# Substitutions in a minibinder against a creatinase N-terminal domain protein

This site posed the problem of covering hydrophobic side chains set among charged ones. Tryptophan, leucine and methionine lay beside lysines on a helical face, while a neighbouring strand carried both aspartate and arginine. The target was a creatinase N-terminal domain-containing protein from Eubacteriales, and the binder was an 80-residue, three-helix design.

Target sequence: MKYDSNRENVQIAAAWLREMGYDAWLTATRERSDPAVKAIFGSVVVGSGVYLVTKEGKAYLVANAIDVQEGRDSGVFDESRVYSGNFDEVTRQLFTDTLSGGTDEHPKLICLNYSAENPLADGMKLGLWKKLMKLLPNGCDFRPSTPLYSQLKLD

Starting binder: SQPPLTPAERAVTTSALRDFLREADESDLSPEDRARLKALIREVLRVIDRMNSEGSNPELERAWARAMRAFARFLKDIPN

Backbone model:
């Protein structure tokens, strides 16, 4: 099937999250800013986008109405949320729904693609970090997603 | 309560934070916010340097978590 490897990538990521003791893998993009999301997930959000995979194997997409349809048709995402001028509100609600409940003692551990050394994981710059921090609930801690990329199917 | 930071994670995080110091210099943040941001980034780097030289332990893992949280909270609080 067209998106078989992309659906498999979600399960590979979820298994890796569980093995590492992490709760989620989060990628946020602007203007195709992440070099690998199309290869990983099979579709790309040209505008602002969010790709979230949880340790339970759930995948979430946030996209505008034009970009969301391919993601919906792919079967890769369990849930696709659409914005039209309200990206921050839609994204904040997704993060609240999926990543809430962490504390300093038991944080939600979120992997981000902030590797300067790996061009596949080099989609996150400081400005995008700032935006994500404004949208994420409290009680999140962060780890790099770089080690995951060697396990994914990018072809 | 978190898994320990691996040497690979320390190296990746160090490289990214050094780039963020350069990005902070190019930002439109106020001089005060820029200085504070850079200080927070440097504190994370200092803790990682200690982990690399002394080996990690629970005290250093807690220091890492506190430093990263301070950095993340500052990003959350500064104006767009």
């Amino acid at each position: 099937m067209k998106y078989d490897s992309n659906r498999e990538n979600v399960q590979i990521a979820a298994a890796w999250l569980r093995e590492m003791g992490y709760d989620a893998w989060l990628t946020a993009t602007r203007e195709r800013s992440d070099p690998a999301v199309k290869a990983i997930f099979g579709s790309v959000v040209v505008g602002s986008g969010v790709y979230l995979v949880t340790k339970e194997g759930k995948a979430y997409l946030v996209a505008n109405a034009i970009d969301v349809q391919e993601g919906r048709d792919s079967g890769v995402f369990d849930e696709s949320r659409v914005y039209s001028g309200n990206f921050d509100e839609v994204t904040r609600q997704l993060f609240t729904d999926t990543l809430s409940g962490g504390t300093d003692e038991h944080p939600k551990l979120i992997c981000l693609n902030y590797s300067a050394e790996n061009p596949l994981a080099d989609g996150m710059k400081l400005g995008l970090w700032k935006k994500l921090m404004k949208l994420l609930p409290n009680g999140c801690d962060f780890r790099p997603s770089t080690p995951l990329y060697s396990q994914l199917k990018l072809d | 309560s978190q898994p320990p930071l691996t040497p690979a994670e320390r190296a990746v995080t160090t490289s990214a934070l050094r780039d963020f110091l350069r990005e902070a210099d190019e930002s439109d943040l106020s001089p005060e916010d820029r200085a504070r941001l850079k200080a927070l980034i440097r504190e994370v780097l200092r803790v990682i340097d200690r982990m690399n030289s002394e080996g990690s332990n629970p005290e250093l893992e807690r220091a890492w978590a506190r430093a990263m949280r301070a950095f993340a909270r500052f990003l959350k609080d500064i104006p767009n």

All structures and binding effects were computed, not measured. Each mutant was made from the current lead, initially the starting binder, and compared with it.

## Glu9→Ala

Binder Glu9, in helix 1, hydrogen-bonded to target Tyr22, formed a salt bridge with Arg143 and lay against Pro144. With alanine there, computed binding held level, and Glu9 stayed. Ala9 kept only the Pro144 contact, suggesting that the polar links contributed little net benefit.

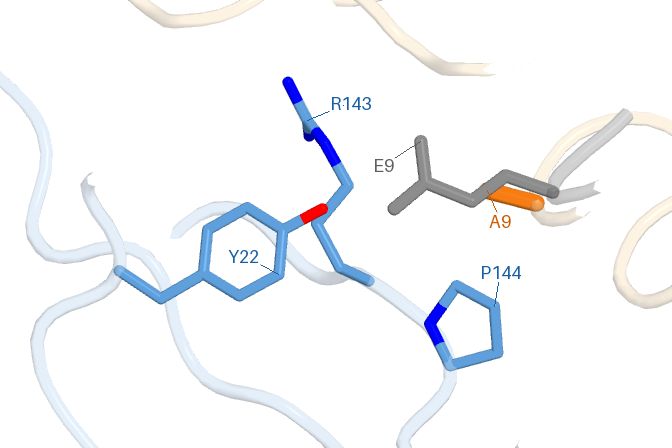
Glu9→Ala with target Tyr22, Arg143 and Pro144; close-ups show old side chains in gray, new ones in orange and target residues in blue. Here and below, any dashes link polar atoms that lie close in one sampled model; the text counts only contacts that most of the models share.

## Ala8→Glu, Thr13→Ser, Glu23→Gln and Lys76→Arg

In helix 1, Ala8 had no steady contact, Thr13 hydrogen-bonded to target Tyr114, and Glu23 met Lys125 and Leu126. Lys76, in helix 3, hydrogen-bonded to the target backbone at Met133 and Leu136. Predicted affinity rose, and this mutant became the current lead.

Glu8 reached target Pro147, Ser13 only grazed Tyr114 and Pro144, and Gln23 and Arg76 preserved their predecessors' contacts. Binder Ala16, Trp64 and Ala72 also gained contacts. Broader coverage may have helped, but no substitution could be credited individually.

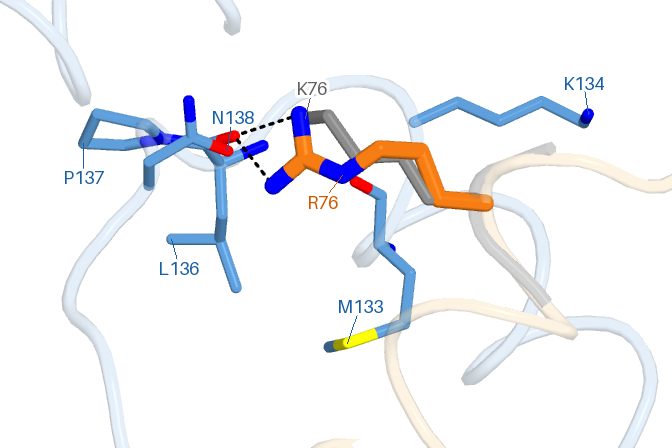
Lys76→Arg with target Met133, Lys134, Leu136, Pro137 and Asn138.

## Asn80→Ser

The binder's C-terminal Asn80 rested against target Lys134. Serine left predicted affinity about the same and was not adopted. It only brushed Lys130 and Lys134, so close contact here seemed dispensable.

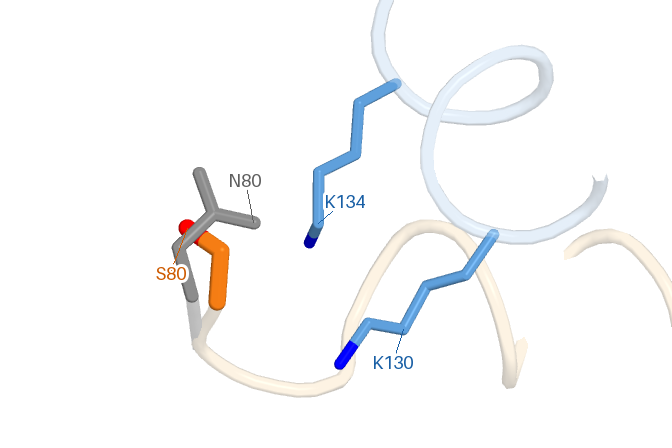
Asn80→Ser with target Lys130 and Lys134.

## Ser15→Arg

Ser15, in helix 1, lightly touched target Ala116 and Glu117. The mutant was predicted to bind about as well as the current lead, which stood. Arg15 found no steady partner despite the nearby glutamate, perhaps because it remained in solvent.

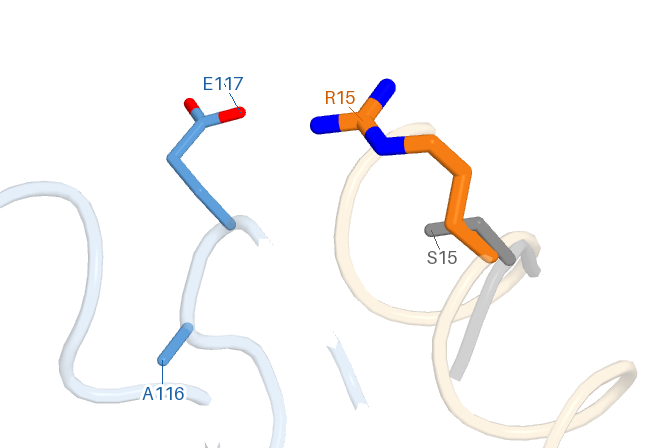
Ser15→Arg with target Ala116 and Glu117.

## Gln2→Leu

Gln2, in the binder's N-terminal loop, lay against target Pro107 and Leu109 and hydrogen-bonded to Asp141. Computed binding scarcely moved, so glutamine remained. Leu2 lost the hydrogen bond but still covered Pro107 and Leu109, probably the more useful role.

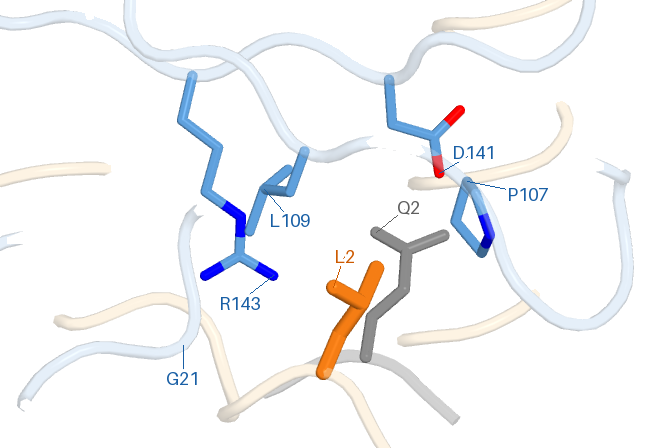
Gln2→Leu with target Gly21, Pro107, Leu109, Asp141 and Arg143.

## Ser13→Ala

Binder Ser13 made only glancing contact with target Tyr114 and Pro144. Predicted affinity fell with alanine, and serine was kept. Ala13 still grazed Tyr114, but binder Gln2, Ala16 and Phe20 each lost a contact. The hydroxyl may have mattered, since it hydrogen-bonded to Tyr114 in the Ser15→Arg model, though the current lead's contacts did not explain the drop.

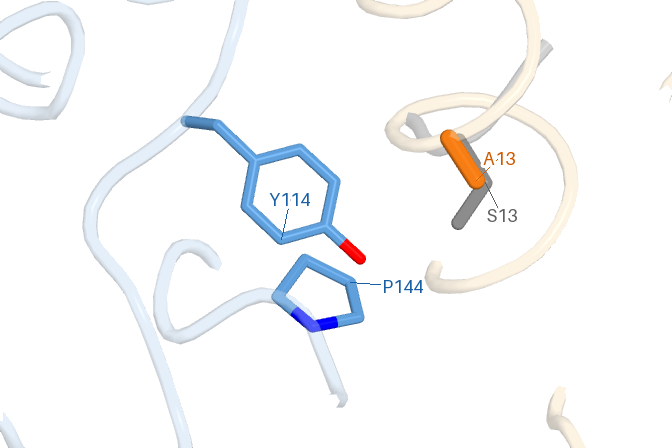
Ser13→Ala with target Tyr114 and Pro144.

## Ser1→Tyr, Pro3→Glu, Leu5→Glu and Asp19→Glu

In the N-terminal loop, Ser1 skimmed target Glu105 and His106, Pro3 lay against Tyr22 and Leu109 with a backbone hydrogen bond to Arg143, and Leu5 leaned on Arg143. Asp19, in helix 1, grazed Ala116. Computed binding went down sharply, and the mutant was dropped.

The binder shifted, none of the new residues made steady contact, and Gln2 lost its hold. Replacing nonpolar side chains with carboxylates plausibly released the loop.

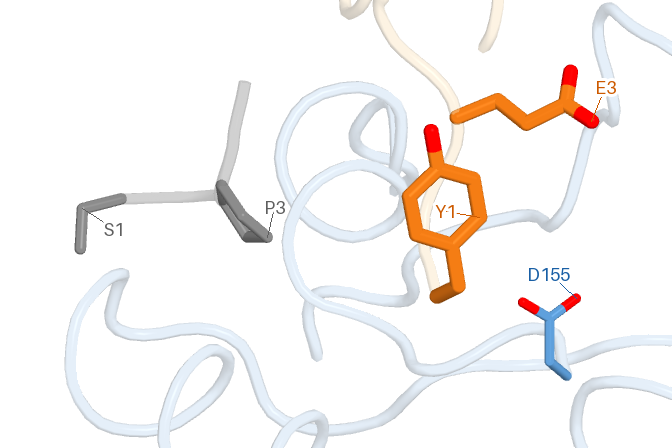
Pro3→Glu and Ser1→Tyr with target Asp155, the old binder laid onto the new pose.

## Leu5→Glu, Ala65→Tyr and Asn80→Ser

Binder Leu5 contacted target Arg143, Ala65 in helix 3 just reached Asp141, and Asn80 met Lys134. This combination was predicted to bind far worse and was discarded. It could not be placed reliably on the target. Since Ser80 alone had been neutral, suspicion fell on the charge at position 5 or the bulk at 65.

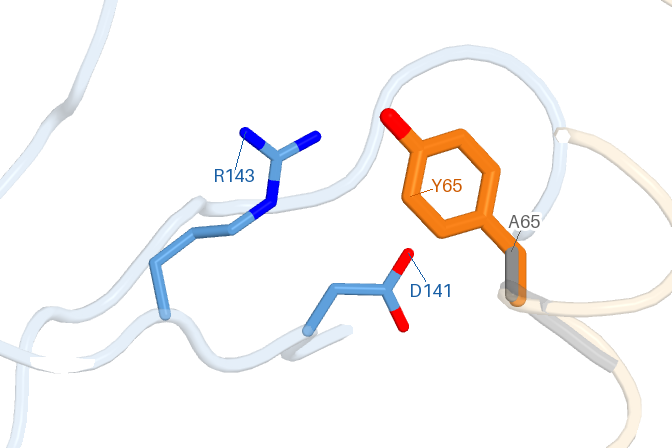
Ala65→Tyr with target Asp141 and Arg143, the mutant laid onto the earlier design's pose.

## Glu9→His, Phe20→Trp and Leu37→Lys

Binder Glu9 engaged target Tyr22, Arg143 and Pro144. Phe20, in helix 1, covered Lys125, Leu126 and Trp129, and Leu37 in helix 2 brushed Leu126. Predicted affinity fell steeply, leaving the current lead in place. No dependable binding geometry emerged. A larger ring or a buried charge may have disrupted the hydrophobic face, though His9 could not be excluded.

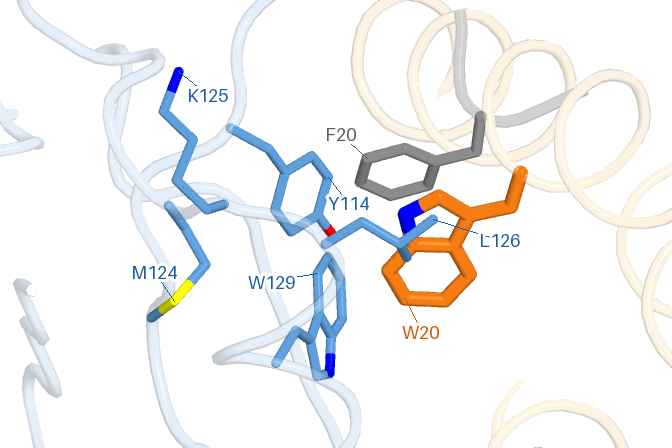
Phe20→Trp with target Tyr114, Met124, Lys125, Leu126 and Trp129.

## Ser15→Asn, Phe20→Met and Leu75→Lys

Binder Ser15 was peripheral, Phe20 covered target Lys125, Leu126 and Trp129, and Leu75 in helix 3 nestled among Leu126, Trp129, Lys130 and Met133. The mutant was predicted to bind much worse and was set aside. Its placement was too uncertain to assign contacts. Lys75 was a likely cause, putting positive charge into a hydrophobic patch bordered by lysine.

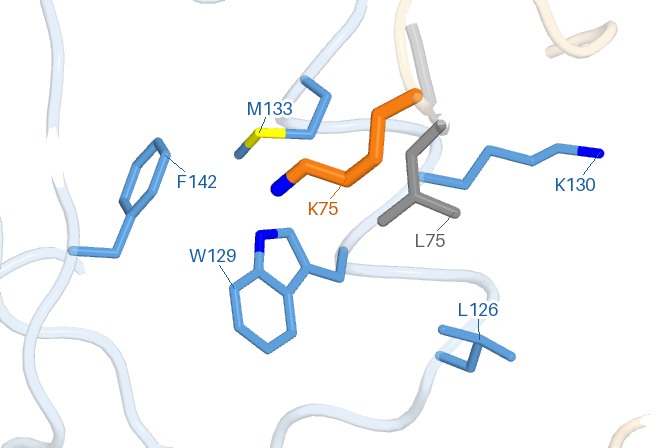
Leu75→Lys with target Leu126, Trp129, Lys130, Met133 and Phe142, the mutant laid onto the earlier design's pose.

## Phe20→Ile, Met68→Phe, Leu75→Lys and Arg76→Gln

Binder Phe20, Met68 and Leu75 all touched target Trp129, while Arg76 hydrogen-bonded to the backbone of Met133 and Leu136. Computed binding went far down, and none of these was kept.

The binder moved to another surface, where Ile20 met target Val46, Phe68 met Ile66, Lys75 paired with Asp67 and Glu70, and Gln76 grazed Lys38. This was consistent with lysine being unsuited to the original patch, without isolating it.

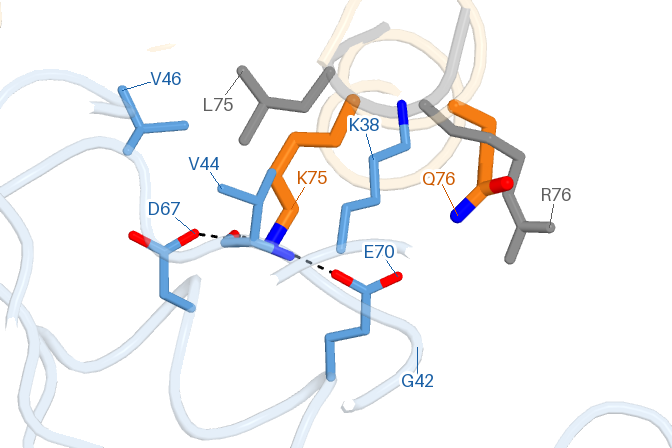
Leu75→Lys and Arg76→Gln with target Lys38, Gly42, Val44, Val46, Asp67 and Glu70, the old binder laid onto the new pose.

## Phe71→Met

Phe71, in helix 3, lay against target Leu126 and Trp129. Predicted affinity was essentially unchanged, and phenylalanine stayed. Met71 retained Trp129 while binder Leu37 took up contact with Leu126, suggesting that a nonpolar chain could substitute for the ring.

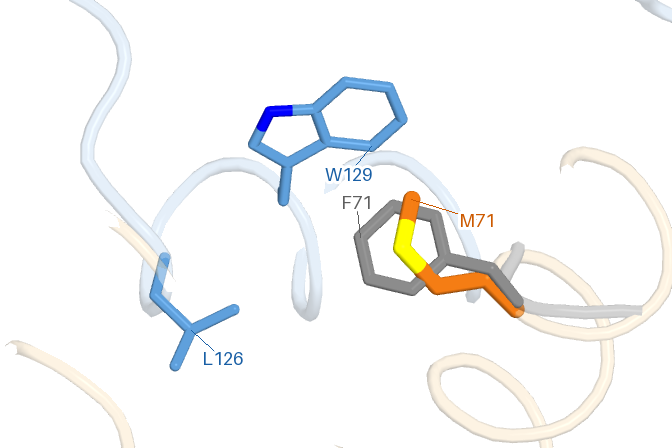
Phe71→Met with target Leu126 and Trp129.

## Thr6→Trp, Glu8→Arg, Val12→Thr and Ala65→His

Binder Thr6 grazed target Met20, Glu8 touched Pro147, Val12 sat among Ser115, Pro144 and Thr146, and Ala65 skimmed Asp141. A large fall in predicted affinity ruled this mutant out.

Trp6 reached target Pro144 and His65 hydrogen-bonded to Asp141 and Arg143. However, Arg8 had no steady partner, Thr12 moved over to Glu117, and Gln2 detached. The new bonds apparently could not offset the lost packing.

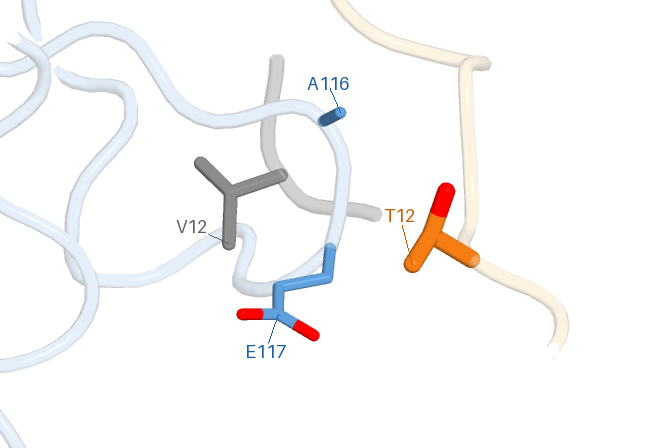
Val12→Thr with target Ala116 and Glu117, the old binder laid onto the new pose.

## Trp64→Arg

Trp64, in helix 3, rested on target Arg143. With arginine, computed binding went up, and the mutant became the current lead.

Arg64 formed a salt bridge with target Asp141, and binder Met68 gained contact with Phe142. These gains presumably outweighed the like charge of nearby Arg143 and the loss of that residue's salt bridge to binder Glu9.

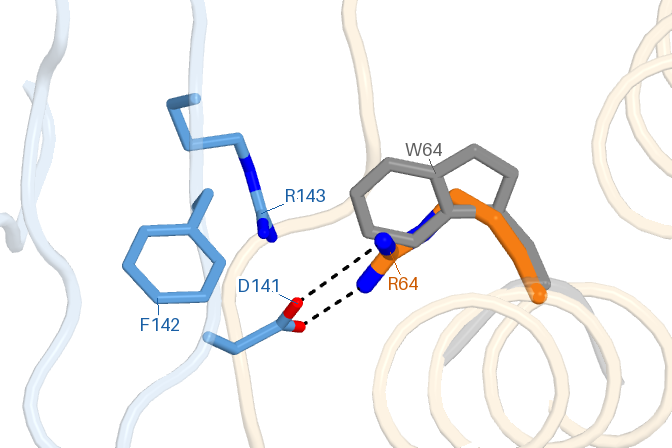
Trp64→Arg with target Asp141, Phe142 and Arg143.

## Ala72→Thr

Ala72, in helix 3, touched target Met133. Threonine made no clear difference to predicted affinity and was not retained. It contacted Trp129 and Phe142 as well, but burying a hydroxyl may have cancelled the benefit.

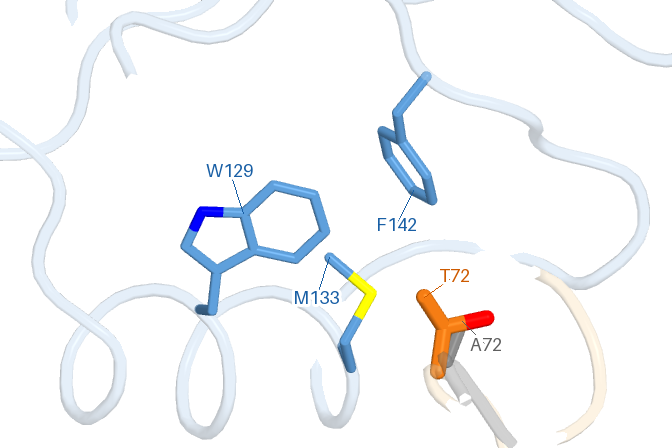
Ala72→Thr with target Trp129, Met133 and Phe142.

## Phe20→Leu, Leu29→Phe and Ile78→Ala

Binder Phe20 covered target Leu126 and Trp129, and loop residue Leu29 had no steady contact. Ile78, near the C-terminus, leaned on Lys130 and hydrogen-bonded through its backbone to Lys134. The mutant was predicted to bind better and became the current lead.

Leu20 kept both partners, Phe29 brushed target Leu126 and Lys130, and Ala78 retained only the backbone bond. Binder Leu37 now met Leu126 in place of Phe71 and Leu75, and Pro79's backbone bonded to Lys130. Repacking around Leu126 may have helped, but the substitutions were not tested separately.

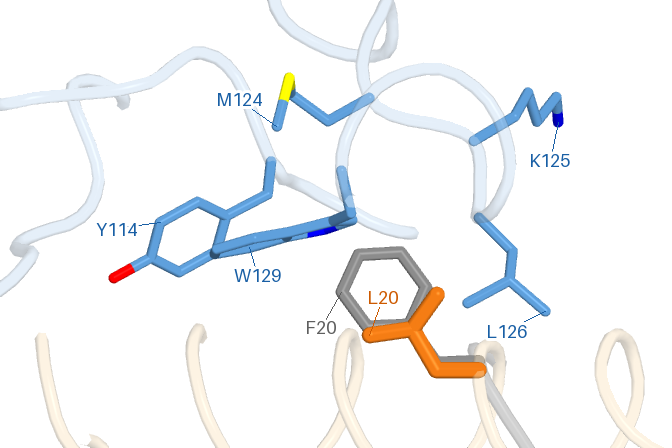
Phe20→Leu with target Tyr114, Met124, Lys125, Leu126 and Trp129.

## The resulting design

The best design carried Ala8→Glu, Thr13→Ser, Phe20→Leu, Glu23→Gln, Leu29→Phe, Trp64→Arg, Lys76→Arg and Ile78→Ala. It was predicted to bind far better than the start, with a confidently modelled interface.

Final binder: SQPPLTPEERAVSTSALRDLLRQADESDFSPEDRARLKALIREVLRVIDRMNSEGSNPELERARARAMRAFARFLRDAPN

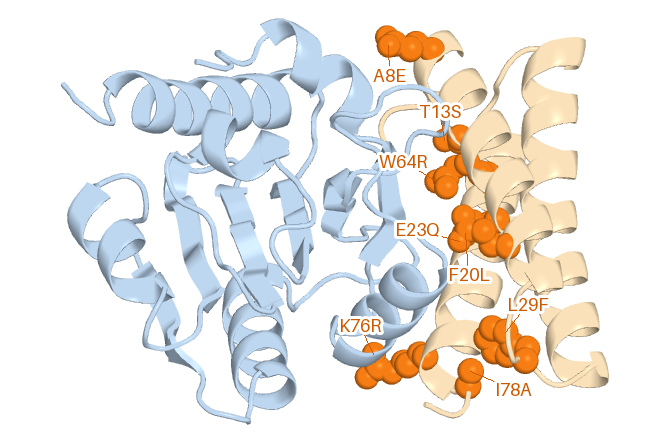
The final complex, with the target in pale blue, the binder in pale orange and side chains differing from the start as orange spheres.

## What the predictions favored at this site

The predictions favored nonpolar side chains at binder positions 20, 37, 68, 71 and 75 over target Leu126, Trp129 and Met133, with a small residue at 72. Around that patch, they favored arginine at 64 facing Asp141 and a hydroxyl at 13 near Tyr114. Gln23 and Arg76 supplied hydrogen bonds to the target backbone. Pro3, Leu5 and Val12 held the other end of the site, around Tyr22, Leu109, Arg143 and Pro144. Positions 2, 9, 15 and 80 tolerated the single substitutions tried.

The predictions argued against alanine at 13. They also disfavored lysine at 37 or 75, glutamate at 3 or 5, and bulky rings at 65, although these appeared only in combinations and their individual costs remained uncertain.